Mutating a nanobody against a PilZ domain-containing protein

The target is a PilZ domain-containing protein from unclassified Eubacteriales: MSEEKNNVENELVLDSTISTVILHIFKPSGEELNLSNKLDIEIQSITKHGIEFRTFFCLKKKMSFCFELVLNDEYKIVLVAEIADIIEEQDDYIYKCRYLHLSSMEESRINEYLGRHMVRKEG

The starting nanobody, numbered sequentially like the target: QVQLQESGGGLVQPGGSLRLSCAASGSTIDVDQPGWYRQAPGKQREPVAISRKTDRIRYAEPVKGRFTISRDNAQNKVYLQMNSLKPEDTAVYYCWLWRLLDIEESWGQGTQVTVSS

Structure prediction before any mutation:
Amino acid sequence: MSEEKNNVENELVLDSTISTVILHIFKPSGEELNLSNKLDIEIQSITKHGIEFRTFFCLKKKMSFCFELVLNDEYKIVLVAEIADIIEEQDDYIYKCRYLHLSSMEESRINEYLGRHMVRKEG
Amino acid sequence: QVQLQESGGGLVQPGGSLRLSCAASGSTIDVDQPGWYRQAPGKQREPVAISRKTDRIRYAEPVKGRFTISRDNAQNKVYLQMNSLKPEDTAVYYCWLWRLLDIEESWGQGTQVTVSS
């Protein structure tokens, strides 16, 4: 029996978190939540496949959301992700999310960002 | 049908104290995340204190050490003790409930807190 090889992908574990906001968020049923206030989140890591973020609020697997990601001072992109896994910590939750529906341009920009930061970190 | 009703607001001098109360009906708060938000004139509504459980509480930085959220699950009430009040604490304070089973929020009508000499 062969073990499936773990795919070691480029992962940028952030030295300091990126604060951003969830613009739209949907229940697992697909119904949009109408929140009075924006949900601020703290992104802990970014990969070409998804993000991990931290928040105090309790959310559920299969919820999807649109969020803003600032890749440098000049570029913002709006991405869609789905909550795939949840880690409960003493004070907060960590949500592991995968991107949904990346365009080729979005994918390219994320990969470029990851490549720049990994090279700089080594240098 | 969840209803939240705040009380305890008013006018107080800087350095004073107030205790806000929120009575909930139509839901039980012991399984949900109650909290308090505030909205100053011309500003967005912002979180003040949120209780995930009795001992899992998050406070906004400007109020840490001065404000204390608590709850009485038997009476289905949430409290906000506000000490060492400052003029910048002037706002309408809203009771808020994040209902975990339905993934829905509920709001009270708000109570005015004014800190002025």
């Amino acid at each position: 029996m062969s073990e499936e090889k773990n795919n070691v992908e480029n992962e940028l574990v952030l030295d300091s978190t990126i604060s951003t906001v969830i613009l739209h968020i949907f229940k697992p049923s697909g119904e949009e939540l109408n929140l009075s206030n924006k949900l601020d989140i703290e992104i802990q890591s970014i990969t070409k496949h998804g993000i991990e973020f931290r928040t105090f609020f309790c959310l559920k697997k299969k919820m999807s959301f649109c969020f803003e990601l600032v890749l440098n001072d000049e570029y913002k992109i709006v991405l869609v992700a789905e909550i795939a896994d949840i880690i409960e910590e003493q004070d907060d939750y960590i949500y592991k999310c995968r991107y949904l529906h990346l365009s080729s341009m979005e994918e390219s920009r994320i990969n470029e960002y990851l490549g720049r930061h990994m090279v700089r970190k080594e240098g | 049908q969840v209803q939240l009703q705040e009380s305890g607001g008013g006018l107080v001098q800087p350095g004073g104290s107030l205790r806000l109360s929120c009575a909930a009906s139509g839901s039980t708060i012991d399984v949900d995340q109650p909290g308090w938000y505030r909205q100053a004139p011309g500003k967005q509504r912002e979180p003040v204190a949120i209780s995930r459980k009795t001992d899992r509480i998050r406070y906004a930085e400007p109020v840490k050490g001065r404000f204390t959220i608590s709850r009485d699950n038997a009476q289905n009430k949430v409290y906000l003790q506000m000490n060492s009040l400052k003029p910048e604490d002037t706002a309408v304070y809203y009771c808020w409930l994040w209902r975990l089973l339905d993934i829905e929020e509920s709001w009270g009508q708000g109570t005015q807190v004014t800190v002025s000499s």

Every structure and binding effect here is a computer prediction, not a measurement.

The first mutant is Q33L, in the binder's CDR1, where the glutamine only grazes the target's F56, F57 and C58. Does the binder attach better than before?

Prediction: No, about as before. The leucine rests against target C58, but the binder's E104 loses its salt bridge to target K27. Gains and losses may cancel, and the starting design remains the current lead.

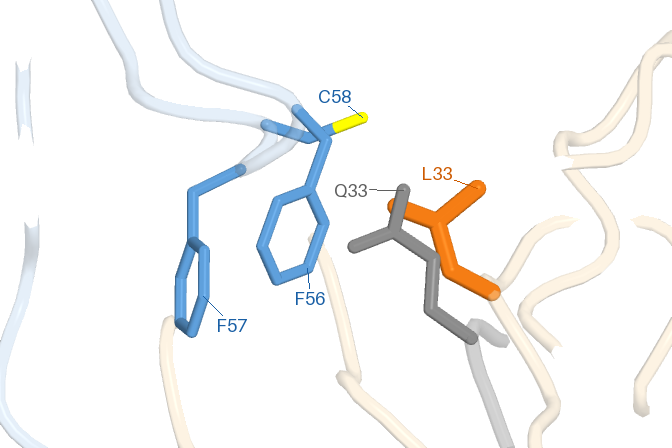
Q33L beside target F56, F57 and C58, with the old side chain gray, the new one orange and target residues blue. These views use one predicted model apiece and draw its polar contacts as dashes; a bond that most other predictions lack is treated as absent in the text.

Now take R58Y with I103E. In CDR2, R58 lies against target F56 and forms a salt bridge with D92; in CDR3, I103 nestles among target L33, K60 and M63. Does binding drop?

Prediction: Yes, it drops, and the model cannot place this mutant reliably. A charge may be costly among those greasy side chains, though the two mutations cannot be judged separately.

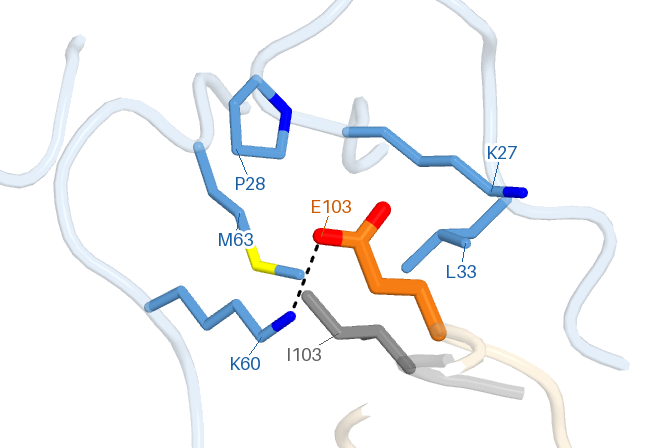
I103E with target K27, P28, L33, K60 and M63.

The binder's I50, in CDR2, touches target F56 and F57. What does I50M do to binding?

Prediction: It leaves binding essentially unchanged. Methionine keeps F56 but not F57, and the binder's R52 loses its salt bridge to target E88. Either hydrophobic side chain seems adequate here.

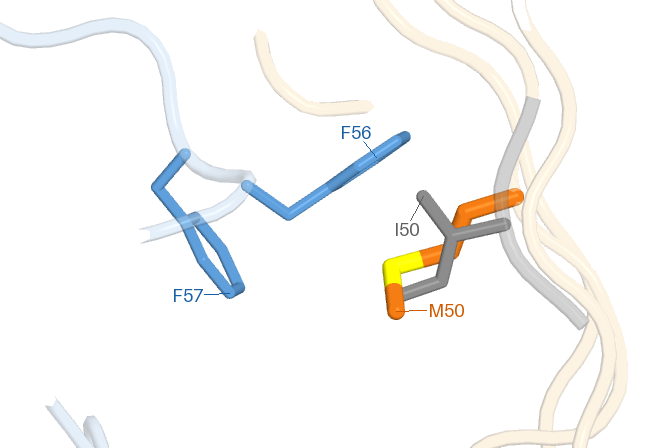
I50M with target F56 and F57.

In CDR3, L100 leans on target C58. Does L100I raise binding?

Prediction: It doesn't; binding is flat. Isoleucine meets the same cysteine, so moving the branch appears to matter little. The starting design still leads.

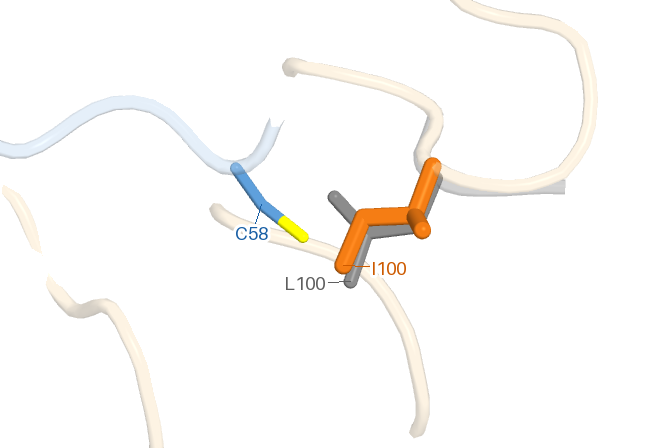
L100I with target C58.

Consider the reverse swap, I103L, where the isoleucine sits against target L33, K60 and M63. Does the binder attach better afterward?

Prediction: Yes, it attaches better. Leucine keeps those neighbors and also reaches target K27, while the binder's R52 picks up target C58 and its I50 leaves target F57. Lysines have long hydrocarbon stems, so this patch is greasier than its charges suggest, and leucine's shape probably fits it more closely. This mutant becomes the current lead.

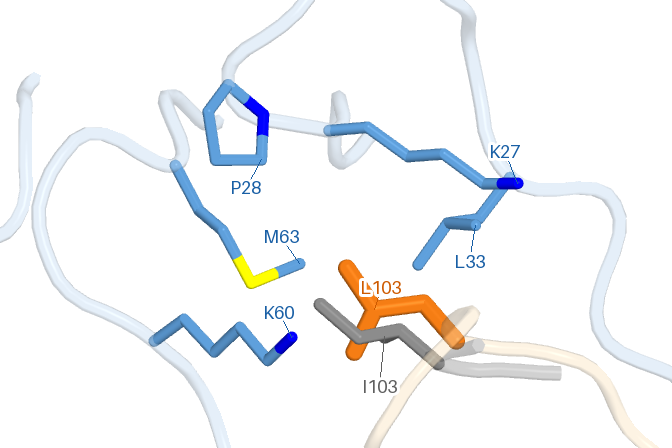
I103L with target K27, P28, L33, K60 and M63.

Next come D32N, R56K and L101S together. D32, in CDR1, has no lasting partner; R56, in CDR2, touches target Q90 and hydrogen-bonds to its backbone; L101, in CDR3, bonds through its own backbone to target K60. Does binding fall?

Prediction: No, it holds steady. N32 is still unengaged, K56 keeps the Q90 contacts and adds target F56, and S101 keeps the backbone bond, which needs no particular side chain. The binder's E104 also comes near the like-charged target E31. The current lead stays.

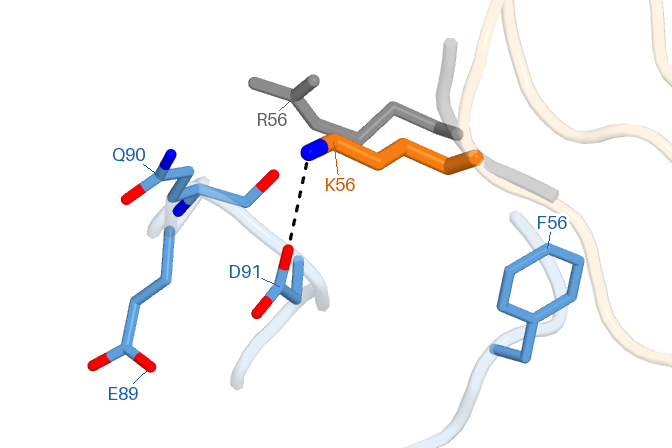
R56K with target F56, E89, Q90 and D91.

E105, in CDR3, lies along target L35 and hydrogen-bonds to both the backbone and side chain of S36. What does E105H do?

Prediction: It impairs binding severely, leaving no trustworthy pose. A carboxylate can accept hydrogen bonds from a backbone amide and a serine hydroxyl at once, an arrangement that a histidine ring probably cannot reproduce.

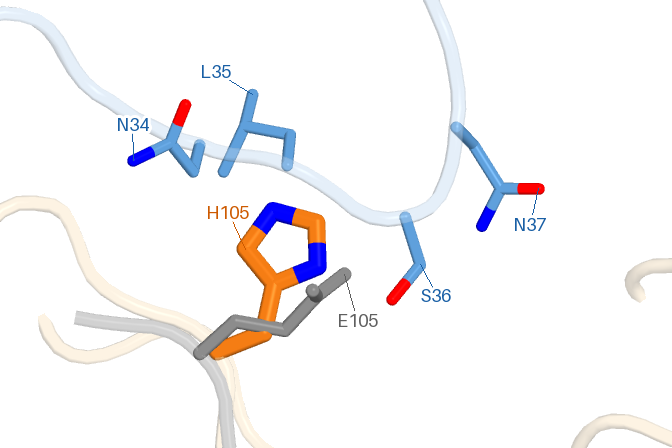
E105H, laid onto the earlier design's pose, with target N34, L35, S36 and N37.

Now combine I57L, E104Q and E105W. I57, in CDR2, brushes target F56; E104, in CDR3, brushes target K27; and E105 holds target L35 and S36. Does this raise binding?

Prediction: It doesn't; it lowers it sharply, and the binder's position becomes uncertain. Given the histidine result, losing the glutamate at 105 is the likeliest cause, although its companions may contribute. The I103L design remains the current lead.

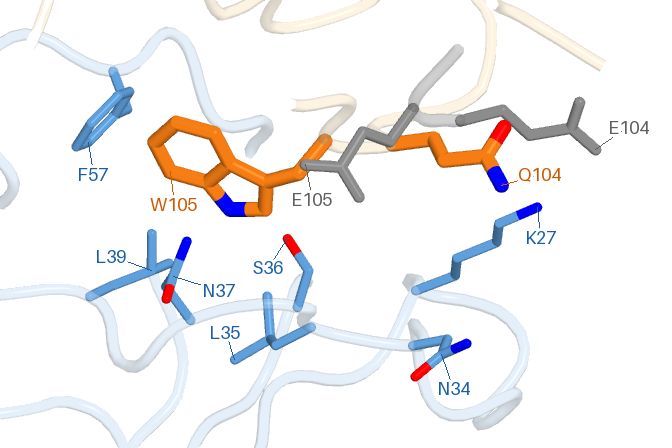
E105W and E104Q with target K27, N34, L35, S36, N37, L39 and F57.

Take R56K with R58Y, both in CDR2. In the current lead, R56 contacts target Q90 and bonds to its backbone, while R58 rests on target F56. Does the binder now attach better?

Prediction: Yes, it does. K56 stays against Q90 without the hydrogen bond, and Y58 meets F56, as does the framework's P47. The binder's Q33 trades its bonds to the backbone of target F56 and C58 for one to Y93. An aromatic partner plausibly suits F56, but neither mutation is tested alone. The result also points to I103E as the trouble in the earlier R58Y mutant. Both mutations enter the current lead.

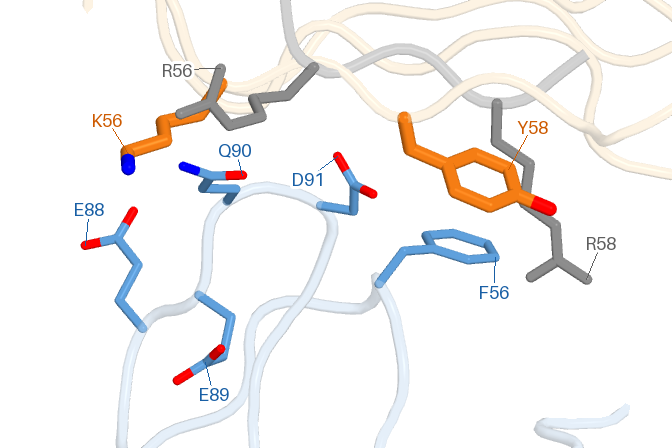
R56K and R58Y with target F56, E88, E89, Q90 and D91.

The next mutant carries P34I, R52K and R99I. P34 in CDR1 and R99 in CDR3 have no regular target contact. R52, in CDR2, forms a salt bridge with target E88, bonds to the backbone of E89, Q90 and D92, and touches D92 and Y93. Does binding drop?

Prediction: No, it climbs. K52 keeps the salt bridge, the E89 and D92 backbone bonds and the Y93 contact, so a lysine seems enough for this acidic loop. The binder's T54 now bonds to target E88 as its K53 lets go, and its Q33 returns to the backbone of target F56 and C58. Neither isoleucine engages the target, though they might shape the binder's loops. Credit cannot be divided, and all three mutations join the current lead.

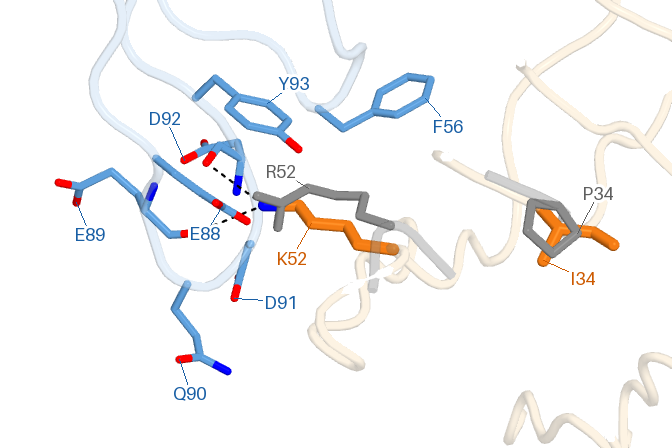
R52K and P34I with target F56, E88, E89, Q90, D91, D92 and Y93.

Consider T28I, I29A and Q33L, all in CDR1. T28 and I29 make no persistent contact, whereas Q33 touches target C58 and bonds to the backbone of F56 and C58. What happens to binding?

Prediction: It is left about unchanged. Positions 28 and 29 remain unengaged, and the new leucine settles against target F56, F57 and C58. The binder's K52 gives up target E88, E89 and D92 for the backbone of D91. Hydrophobic contact may offset the lost polar bonds, and the current lead stands.

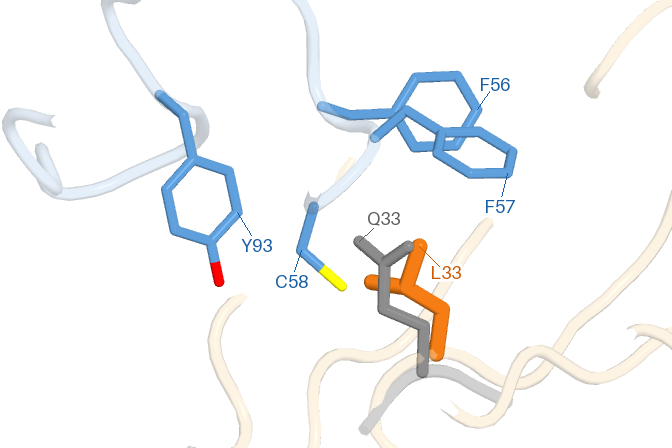
Q33L with target F56, F57, C58 and Y93.

Now pair Q33V with K56Y. The binder's Q33 bonds to the backbone of target F56 and C58, and its K56 lies against target Q90. Does this raise binding?

Prediction: It doesn't; it lowers it greatly, and no dependable pose emerges. Leucine is tolerated at 33, so lost hydrogen bonds alone are an unlikely explanation. Valine may be too short, or tyrosine may sit poorly by the acidic loop.

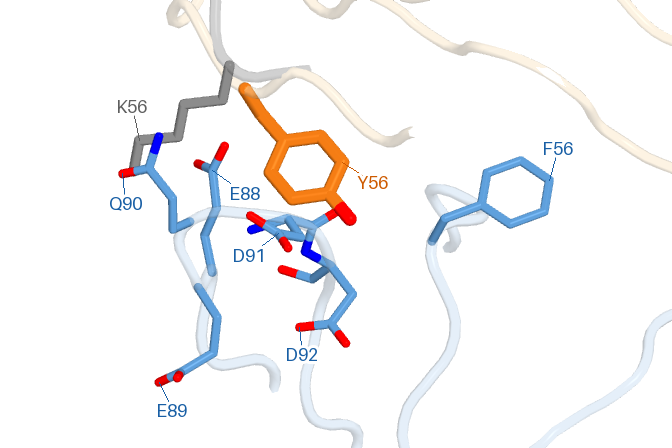
K56Y, laid onto the earlier design's pose, with target F56, E88, E89, Q90, D91 and D92.

Take Y58I with L103H. The binder's Y58 covers target F56, and its L103 fits against target K27, K60 and M63. Does the binder attach better?

Prediction: No, it attaches far less well, with no convincing placement. Histidine, like glutamate, brings polarity to a site that seems to prefer hydrocarbon. Isoleucine may also cover F56 poorly, and the blame cannot be separated.

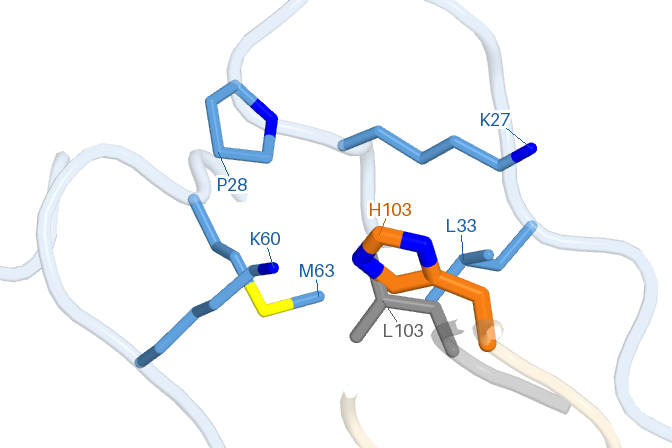
L103H with target K27, P28, L33, K60 and M63.

Here is L101S alone, at a CDR3 leucine that now only skims target K60. Does binding drop?

Prediction: No, it holds steady. Serine skims K60 too, although the neighboring L100 loses its backbone bond to that lysine. The side chain at 101 seems to contribute little.

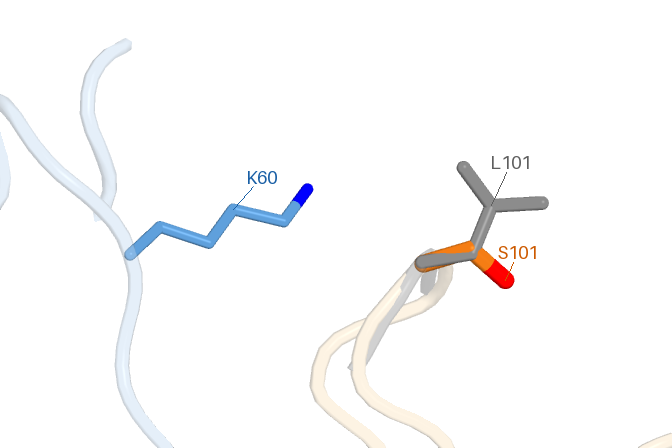
L101S with target K60.

Now combine W96Y and L103Q in CDR3. W96 rests against target F57, and L103 against target K27, K60 and M63. What does the pair do?

Prediction: It impairs binding heavily. Y96 still meets F57, but Q103 retains only K27, and the binder's K52 loses its salt bridge to target E88. Another polar residue at 103 is the natural suspect, though the smaller ring at 96 is not cleared.

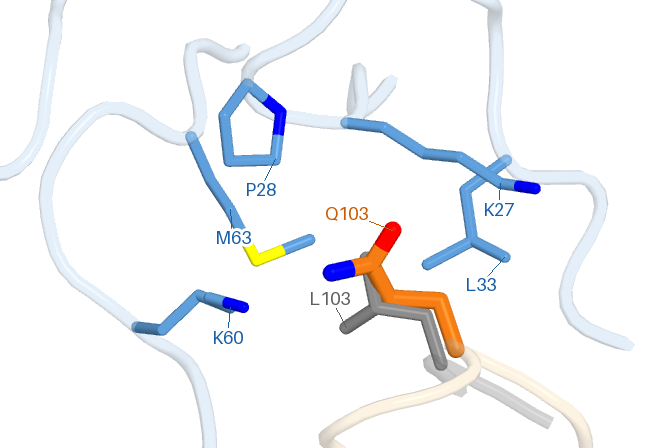
L103Q with target K27, P28, L33, K60 and M63.

Consider I57L with L101S. The binder's I57 is at the fringe of target Q90 and D91, and its L101 at the fringe of target K60. Does this raise binding?

Prediction: It doesn't; binding is flat. Both replacements keep the same glancing contacts, as suits positions at the edge of an interface. The current lead is kept.

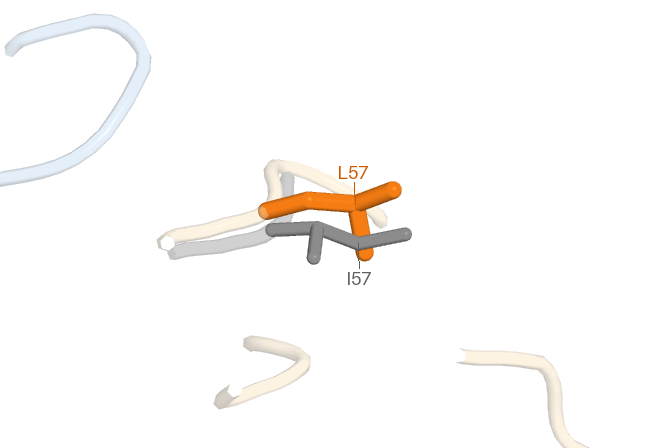
I57L, with no target residue close enough to be drawn.

The best design overall carries P34I, R52K, R56K, R58Y, R99I and I103L. It is predicted to bind far better than the start, with moderate confidence in the modelled interface.

Its sequence is: QVQLQESGGGLVQPGGSLRLSCAASGSTIDVDQIGWYRQAPGKQREPVAISKKTDKIYYAEPVKGRFTISRDNAQNKVYLQMNSLKPEDTAVYYCWLWILLDLEESWGQGTQVTVSS

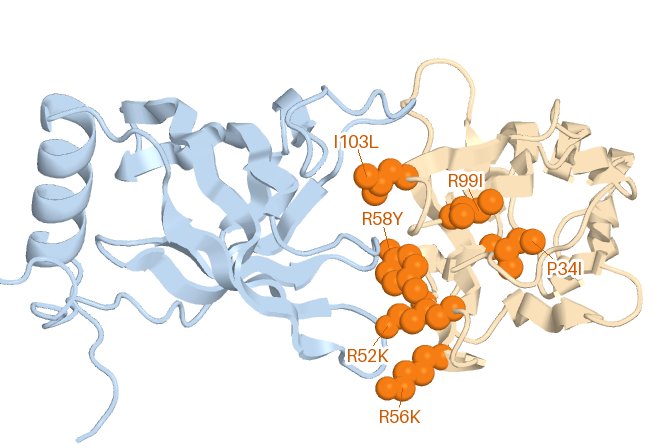
The final complex, with the target pale blue, the binder pale orange and side chains that differ from the start as orange spheres.

What, then, does this target want? The predictions favor hydrophobic cover for its F56, F57 and C58, supplied by the binder's P47, I50, Y58, W96, W98 and L100, with glutamine or leucine at 33. They favor leucine at 103 against target K27, K60 and M63, and glutamate at 105 bonding to target S36 alongside the framework's W107. At the target's acidic loop from E88 to D92, they favor a positive side chain at 52, with lysines at 52 and 56 in the best design. Binder positions 57 and 101 appear forgiving.

The predictions argue against rings in place of E105 and against polar or charged residues at 103, although the latter appear only alongside other mutations. Q33V with K56Y is likewise a pairing to avoid.